Student: The target is a bacterial glycine cleavage system transcriptional repressor.

Its sequence: MQNLLVISALGDDRPGIVDELTQAVADCGCNVSESRMSVLGGEFAIILLLSGNWGAVAKLEAQLPKLQSQMGLLLTSKRTEQREFKRQMIAYEVEVVAMDHPGIVRDISGFFSSRQINIENLQTSNYAAAHTGAPMFAMQMNISIPADLSIGSLRGEFMDLCDELNLDAMLAPIK

The starting minibinder: SLTEEQAEELFEMIFEELENIDDDELEAPIRDPDGKPVKLIIKGDNGWLIFEDGKVMYERRVRR

In silico complex, binder last:
């Protein structure tokens, strides 16, 4: 029987930390099926979705307190299950670029959440415009849109919001 | 629930791992095959699985 475990890890970034963590997972007989990792500020952060039989996952769960101590990480875990969807969902990506100002993430995420559209992934960055040095903001999201929702209407409403907020935005399907 | 065979197999794997890193203590929350919480405790050659209902499975490693 397939067992699924989500692990998150947070701590000081250092070389080899991903290798050490994934080796410990493999040593227990677990497989990494999904992962997301970033270095943000001086901190390392990773989320892993793991699979294995009950014994492999139980062994890993048993080792987590020692791994946390040995690696200097804050580790948490939760058993989980494969997602079931009641509706057919279509993946879309959203890209936003604008001169940086407070509230962009809140406004955009609020637009989708008010329409019951799940945000599957979100990442942002700040940078200086190449010629002017102006403070810029960039955001990329993956979202799940029910197939029976009018995409033309949604896109129109989204672009109107972005125009009001002076955001350069794109909404397009991901295959 | 957890069978005696599953418990023995888990204890064996954990005892071996602690031996490999020259350690003799472990305390960790785990889940049984039904997803119910179980507390695993290892001290020296002794191991315990403590279940929500108060049931305890015990194993003592005999090294030979």
């Amino acid at each position: 029987m397939q067992n699924l475990l989500v692990i998150s890890a947070l701590g000081d970034d250092r070389p080899g930390i991903v290798d050490e963590l994934t080796q410990a997972v493999a040593d227990c007989g677990c497989n990494v099926s999904e992962s997301r990792m970033s270095v943000l500020g001086g901190e390392f952060a990773i989320i892993l979705l793991l699979s294995g039989n009950w014994g492999a996952v139980a062994k890993l769960e048993a080792q987590l307190p020692k791994l946390q101590s040995q690696m200097g990480l804050l580790l948490t875990s939760k058993r989980t299950e494969q997602r079931e969807f009641k509706r057919q969902m279509i993946a879309y990506e959203v890209e936003v670029v604008a001169m940086d100002h407070p509230g962009i993430v809140r406004d955009i995420s609020g637009f989708f959440s008010s329409r019951q559209i799940n945000i599957e992934n979100l990442q942002t960055s700040n940078y200086a415009a190449a010629h002017t040095g102006a403070p810029m903001f960039a955001m990329q999201m993956n979202i799940s849109i029910p197939a029976d929702l009018s995409i033309g209407s949604l896109r129109g409403e989204f672009m109107d919001l972005c125009d009001e907020l002076n955001l350069d935005a794109m909404l397009a399907p991901i295959k | 629930s957890l069978t005696e065979e599953q418990a023995e197999e888990l204890f064996e794997m954990i005892f071996e791992e602690l031996e490999n890193i020259d350690d003799d203590e472990l305390e960790a929350p785990i889940r049984d095959p039904d997803g119910k919480p179980v507390k695993l405790i290892i001290k020296g050659d002794n191991g315990w699985l403590i279940f929500e209902d108060g049931k305890v499975m015990y194993e003592r490693r005999v090294r030979r």

Where is the site?

Tutor: It is a mostly helical surface spanning target Trp54 to Gln70, with Arg79 on a strand. Every structure and binding effect here is computed, not measured.

Student: Do the binder substitutions Glu17 to Phe and Lys55 to Ser together weaken binding?

Tutor: No, predicted binding is far stronger, and this mutant becomes the reference, our best so far. The start had no reliable placement. Now Phe17, in the first helix, rests against target Gln63, Lys66 and Leu67, while loop residue Ser55 makes no lasting contact. Burying the ring plausibly helps, but the pair shares the credit.

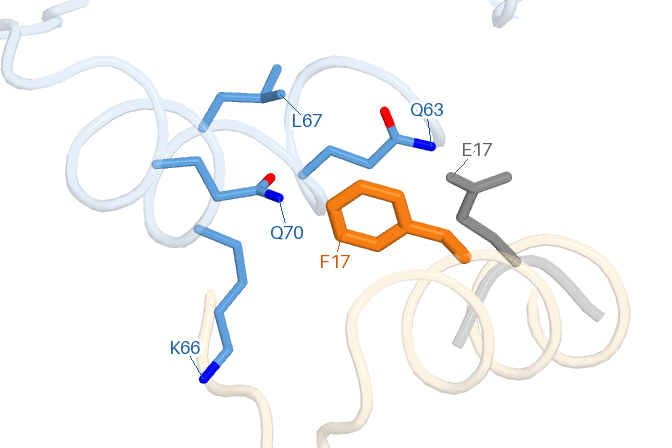
Glu17 to Phe, with the old side chain gray, the new orange, and target Gln63, Lys66, Leu67 and Gln70 blue. Throughout, dashed lines are the polar contacts of just the one model drawn; the text goes by what most predictions agree on, which may be fewer bonds.

Student: Tell me whether Leu10 to Phe binds better or worse than the reference.

Tutor: Neither; predicted binding is about equal, so Leu10 stays. Both side chains reach from the helix to target Trp54, Ala58 and Lys59. Binder Leu26 gains contact with target Ala62 as binder Ile14 loses it, perhaps an even trade.

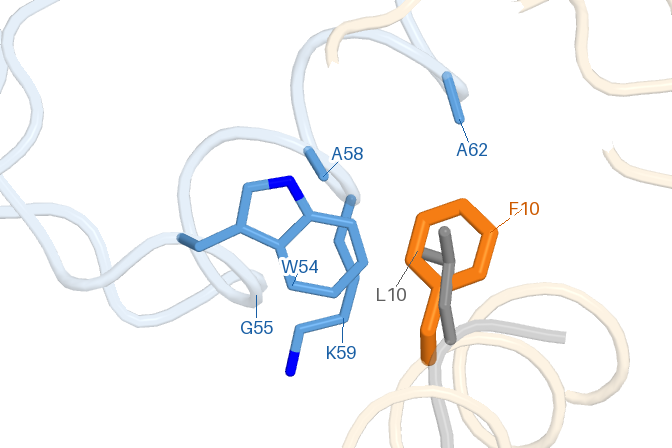
Leu10 to Phe beside target Trp54, Ala58, Lys59 and Ala62.

Student: Should I expect Leu40 to Ile to boost binding?

Tutor: Yes, a boost is predicted, and Ile40 joins the reference. On the second strand, leucine only grazed target Ala62. Isoleucine settles against it, as does binder Leu26. Branching nearer the backbone may fit that small methyl group better.

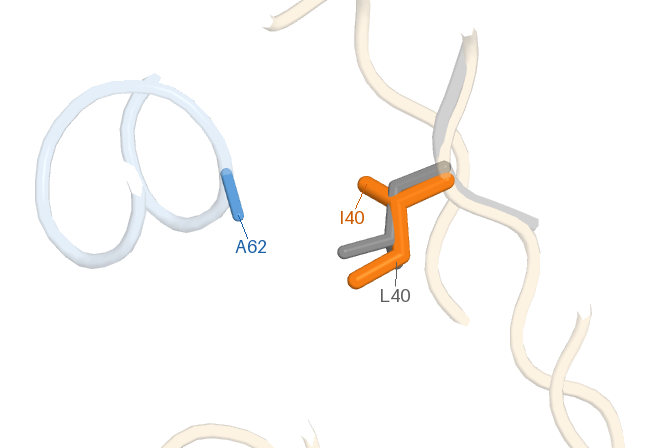
Leu40 to Ile beside target Ala62.

Student: Is Lys43 to Arg likely to strengthen binding?

Tutor: No, it is predicted to be neutral, so Lys43 stays. This second-strand position keeps its positive charge, and neither residue consistently reaches the target.

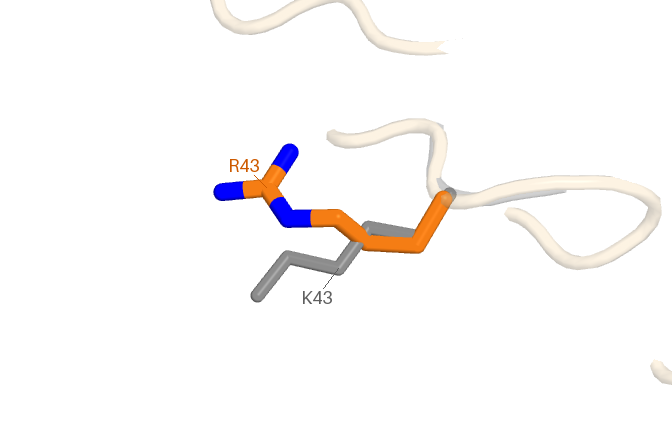
Lys43 to Arg, with no target residue near enough to draw.

Student: Might Pro33 to Ala make this a weaker binder?

Tutor: Yes, far weaker in the prediction, so Pro33 stays. Both loop residues lie against target Trp54, so contacts don't explain it. Proline's rigidity may hold the loop in shape.

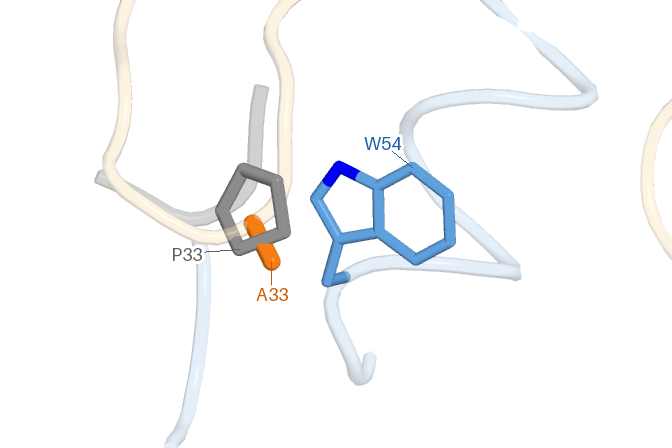
Pro33 to Ala beside target Trp54.

Student: Does Ile14 to Val leave binding better or worse?

Tutor: Neither; modelled binding looks about equal, and Ile14 remains. Though one carbon smaller, valine still reaches target Ala62 from the helix.

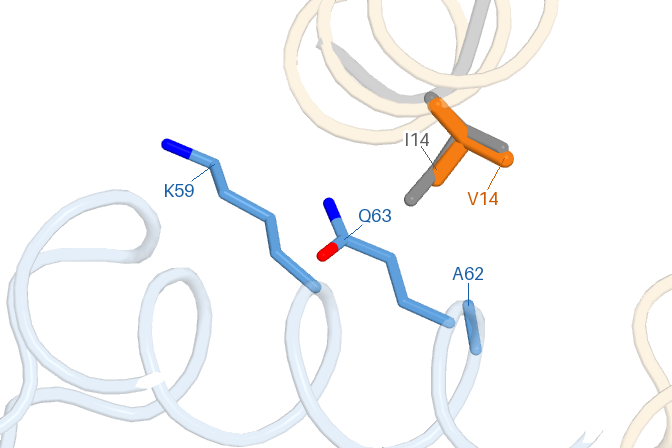
Ile14 to Val beside target Lys59, Ala62 and Gln63.

Student: Should I expect a boost from Ile21 to Met?

Tutor: No, expect little change, and Ile21 stays. Both helix residues lean on target Lys66 and Gln70, whose side-chain carbons apparently accept either nonpolar shape.

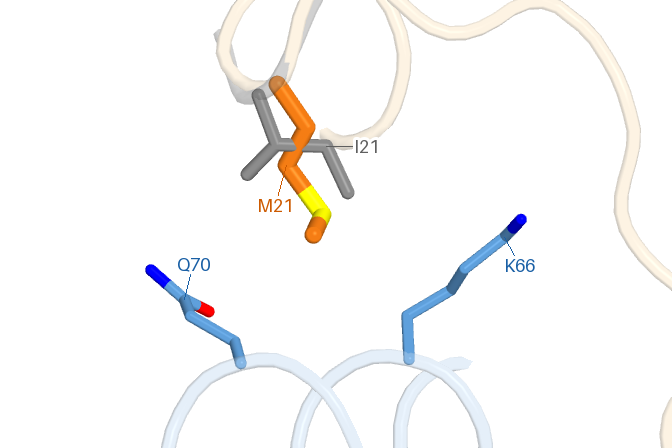
Ile21 to Met beside target Lys66 and Gln70.

Student: Is Glu27 to Gly likely to strengthen binding?

Tutor: No, predicted binding falls sharply, so Glu27 stays. The glutamate only brushes target Pro65, yet the mutant has no dependable placement. Glycine may loosen the first strand, but that faint contact explains little.

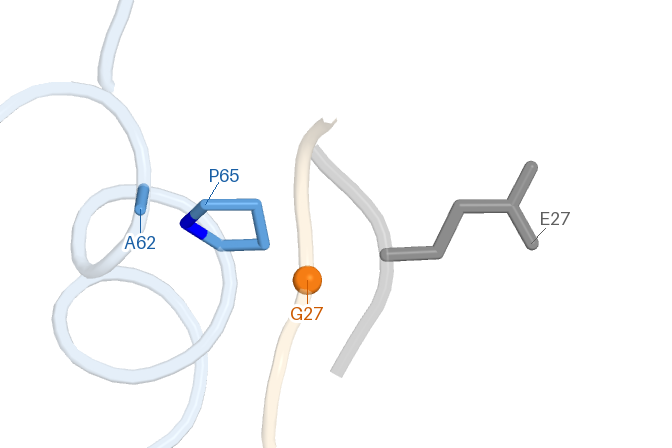
Glu27 to Gly beside target Ala62 and Pro65.

Student: I was wondering whether Met13 to Ala makes a weaker binder.

Tutor: Not weaker; it is predicted to be stronger, and Ala13 enters the reference. Both residues contact target Lys59, leaving the gain unexplained by contacts. Alanine may stabilize the helix or relieve crowding.

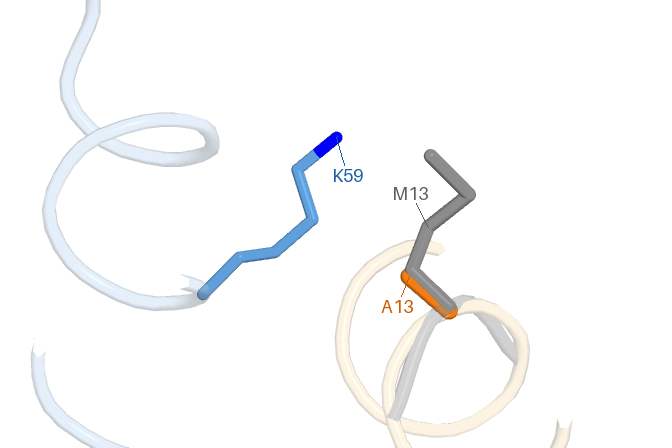
Met13 to Ala beside target Lys59.

Student: Tell me whether Glu27 to Arg does better or worse than the reference.

Tutor: Far worse, by prediction, so Glu27 remains. Its light touch on target Pro65 again gives way to an uncertain placement. Since arginine and glycine both fail, flexibility alone is an unlikely explanation, and the negative charge may matter.

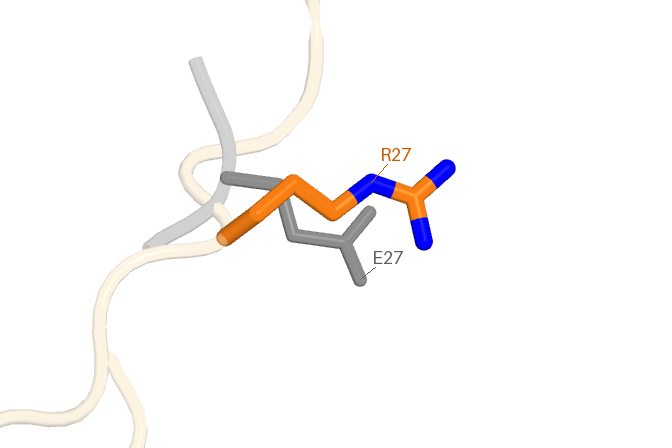
Glu27 to Arg, with no target residue near enough to draw.

Student: With Ala13 in place, should I expect Ile14 to Val to boost binding?

Tutor: No, again expect no real change, and Ile14 stays. Isoleucine now meets target Lys59 and Ala62, whereas valine merely skims Ala62. That extra packing seems dispensable.

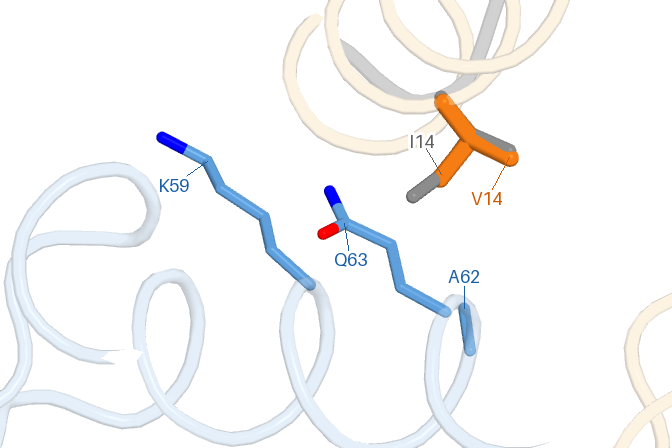
Ile14 to Val near target Lys59, Ala62 and Gln63.

Student: Is Asp32 to Tyr likely to strengthen binding?

Tutor: No, it is predicted to weaken it, so Asp32 stays. This first-strand aspartate has a backbone hydrogen bond with target Trp54, which tyrosine hardly reaches. The bulky ring may shift the backbone out of position.

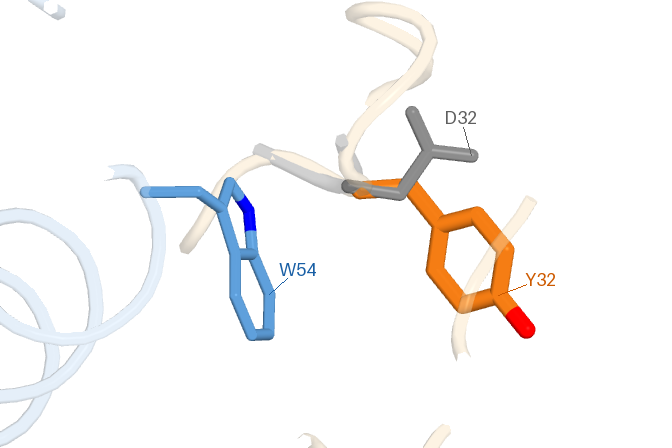
Asp32 to Tyr beside target Trp54.

Student: Do Gln6 to Val and Ile40 to Val together make a weaker binder?

Tutor: Yes, weaker as modelled, and neither is kept. Helix position 6 still meets target Trp54, but Val40 loses steady contact with target Ala62. Binder Leu26 also loses Ala62, and binder Ile14 loses target Lys59. Shortening position 40 may leave a gap, though neither substitution can be blamed alone.

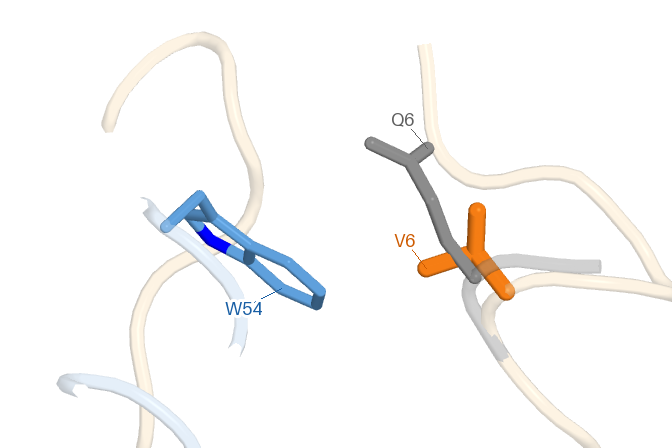
Gln6 to Val beside target Trp54.

Student: Does Leu26 to Phe leave binding better or worse?

Tutor: Far worse in the prediction, so Leu26 stays. From the first strand, leucine nestles against target Ala62 and Lys66, while the mutant cannot be placed with confidence. A rigid ring may be too large there.

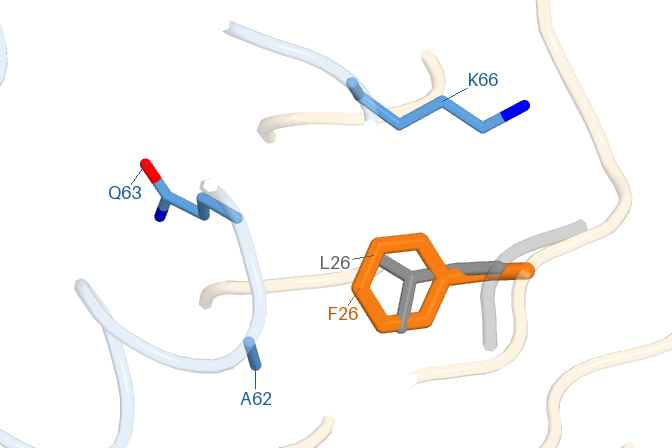
Leu26 to Phe beside target Ala62, Gln63 and Lys66.

Student: Should I expect a boost from Leu10 to Trp with Pro29 to Asn?

Tutor: No, expect a steep decline, and neither carries forward. Leu10 covered target Trp54, Ala58 and Lys59, and first-strand Pro29 grazed target Glu61. The mutant has no convincing placement. Tryptophan's bulk, the loss of proline's rigidity, or both could be responsible.

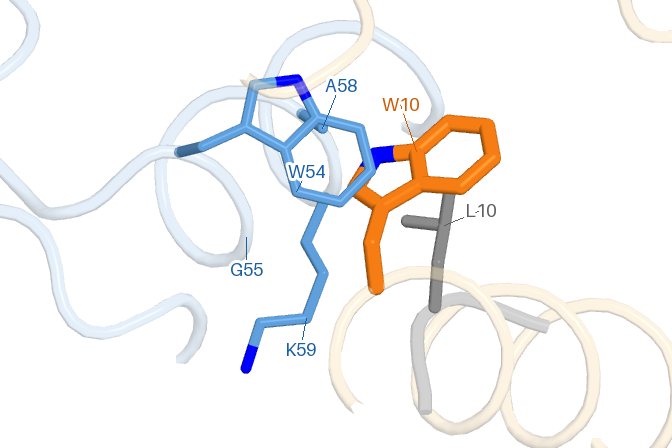
Leu10 to Trp, overlaid on the reference pose, beside target Trp54, Gly55, Ala58 and Lys59.

Student: Is Arg31 to Lys likely to strengthen binding?

Tutor: No, the computed effect is about neutral, so Arg31 stays. Both first-strand residues have backbone hydrogen bonds with target Trp54 and Glu61 and lie against target Arg79. Either long, positive side chain seems to serve.

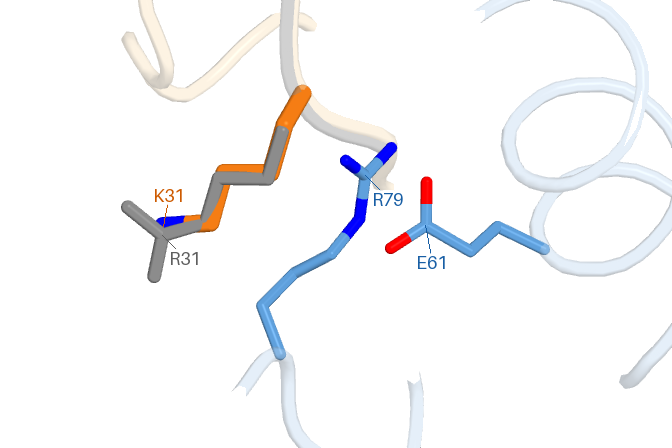
Arg31 to Lys beside target Glu61 and Arg79.

Student: Might Phe17 to Leu make this a weaker binder?

Tutor: Yes, it is predicted to be weaker, so Phe17 stays. Leucine keeps target Gln63 but loses Lys66 and Leu67. Along the binder's helix, Ile14, Leu18 and Ile21 also lose target Lys59, Lys66 and Gln70, respectively. The broader ring may seat the whole helix.

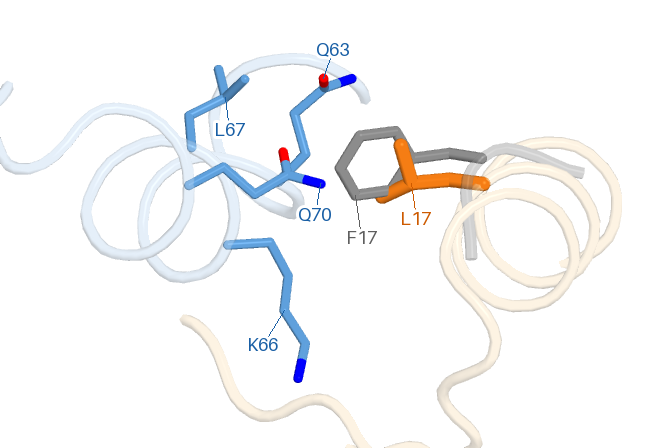
Phe17 to Leu beside target Gln63, Lys66, Leu67 and Gln70.

Student: Which design is best overall?

Tutor: The one combining Met13 to Ala, Glu17 to Phe, Leu40 to Ile and Lys55 to Ser. It is predicted to bind far better than the start, with a confidently modelled interface.

Its sequence: SLTEEQAEELFEAIFEFLENIDDDELEAPIRDPDGKPVKIIIKGDNGWLIFEDGSVMYERRVRR

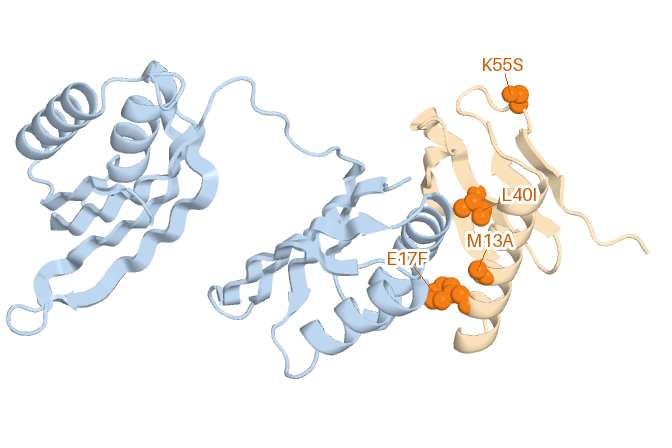
The final complex, with the target pale blue, the binder pale orange, and side chains differing from the start as orange spheres.

Student: So what does this target want from a binder?

Tutor: The predictions favor a largely nonpolar helix face: aromatic Phe17 against target Gln63, Lys66 and Leu67, small Ala13 beside target Lys59, and leucine or phenylalanine at position 10 by target Trp54. Binder positions 14 and 21 tolerate similar nonpolar residues. Around target Ala62, the favored fit comes from binder Leu26 and Ile40.

In the model, binder Asp23 adds a salt bridge to target Lys66, and binder Glu25, Arg31 and Asp32 supply backbone hydrogen bonds, with lysine also acceptable at 31. The predictions favor keeping binder Glu27 and Pro33, however modest their contacts look. They argue against phenylalanine at 26, tyrosine at 32 and leucine at 17, and against pairing Val6 with Val40 or Trp10 with Asn29.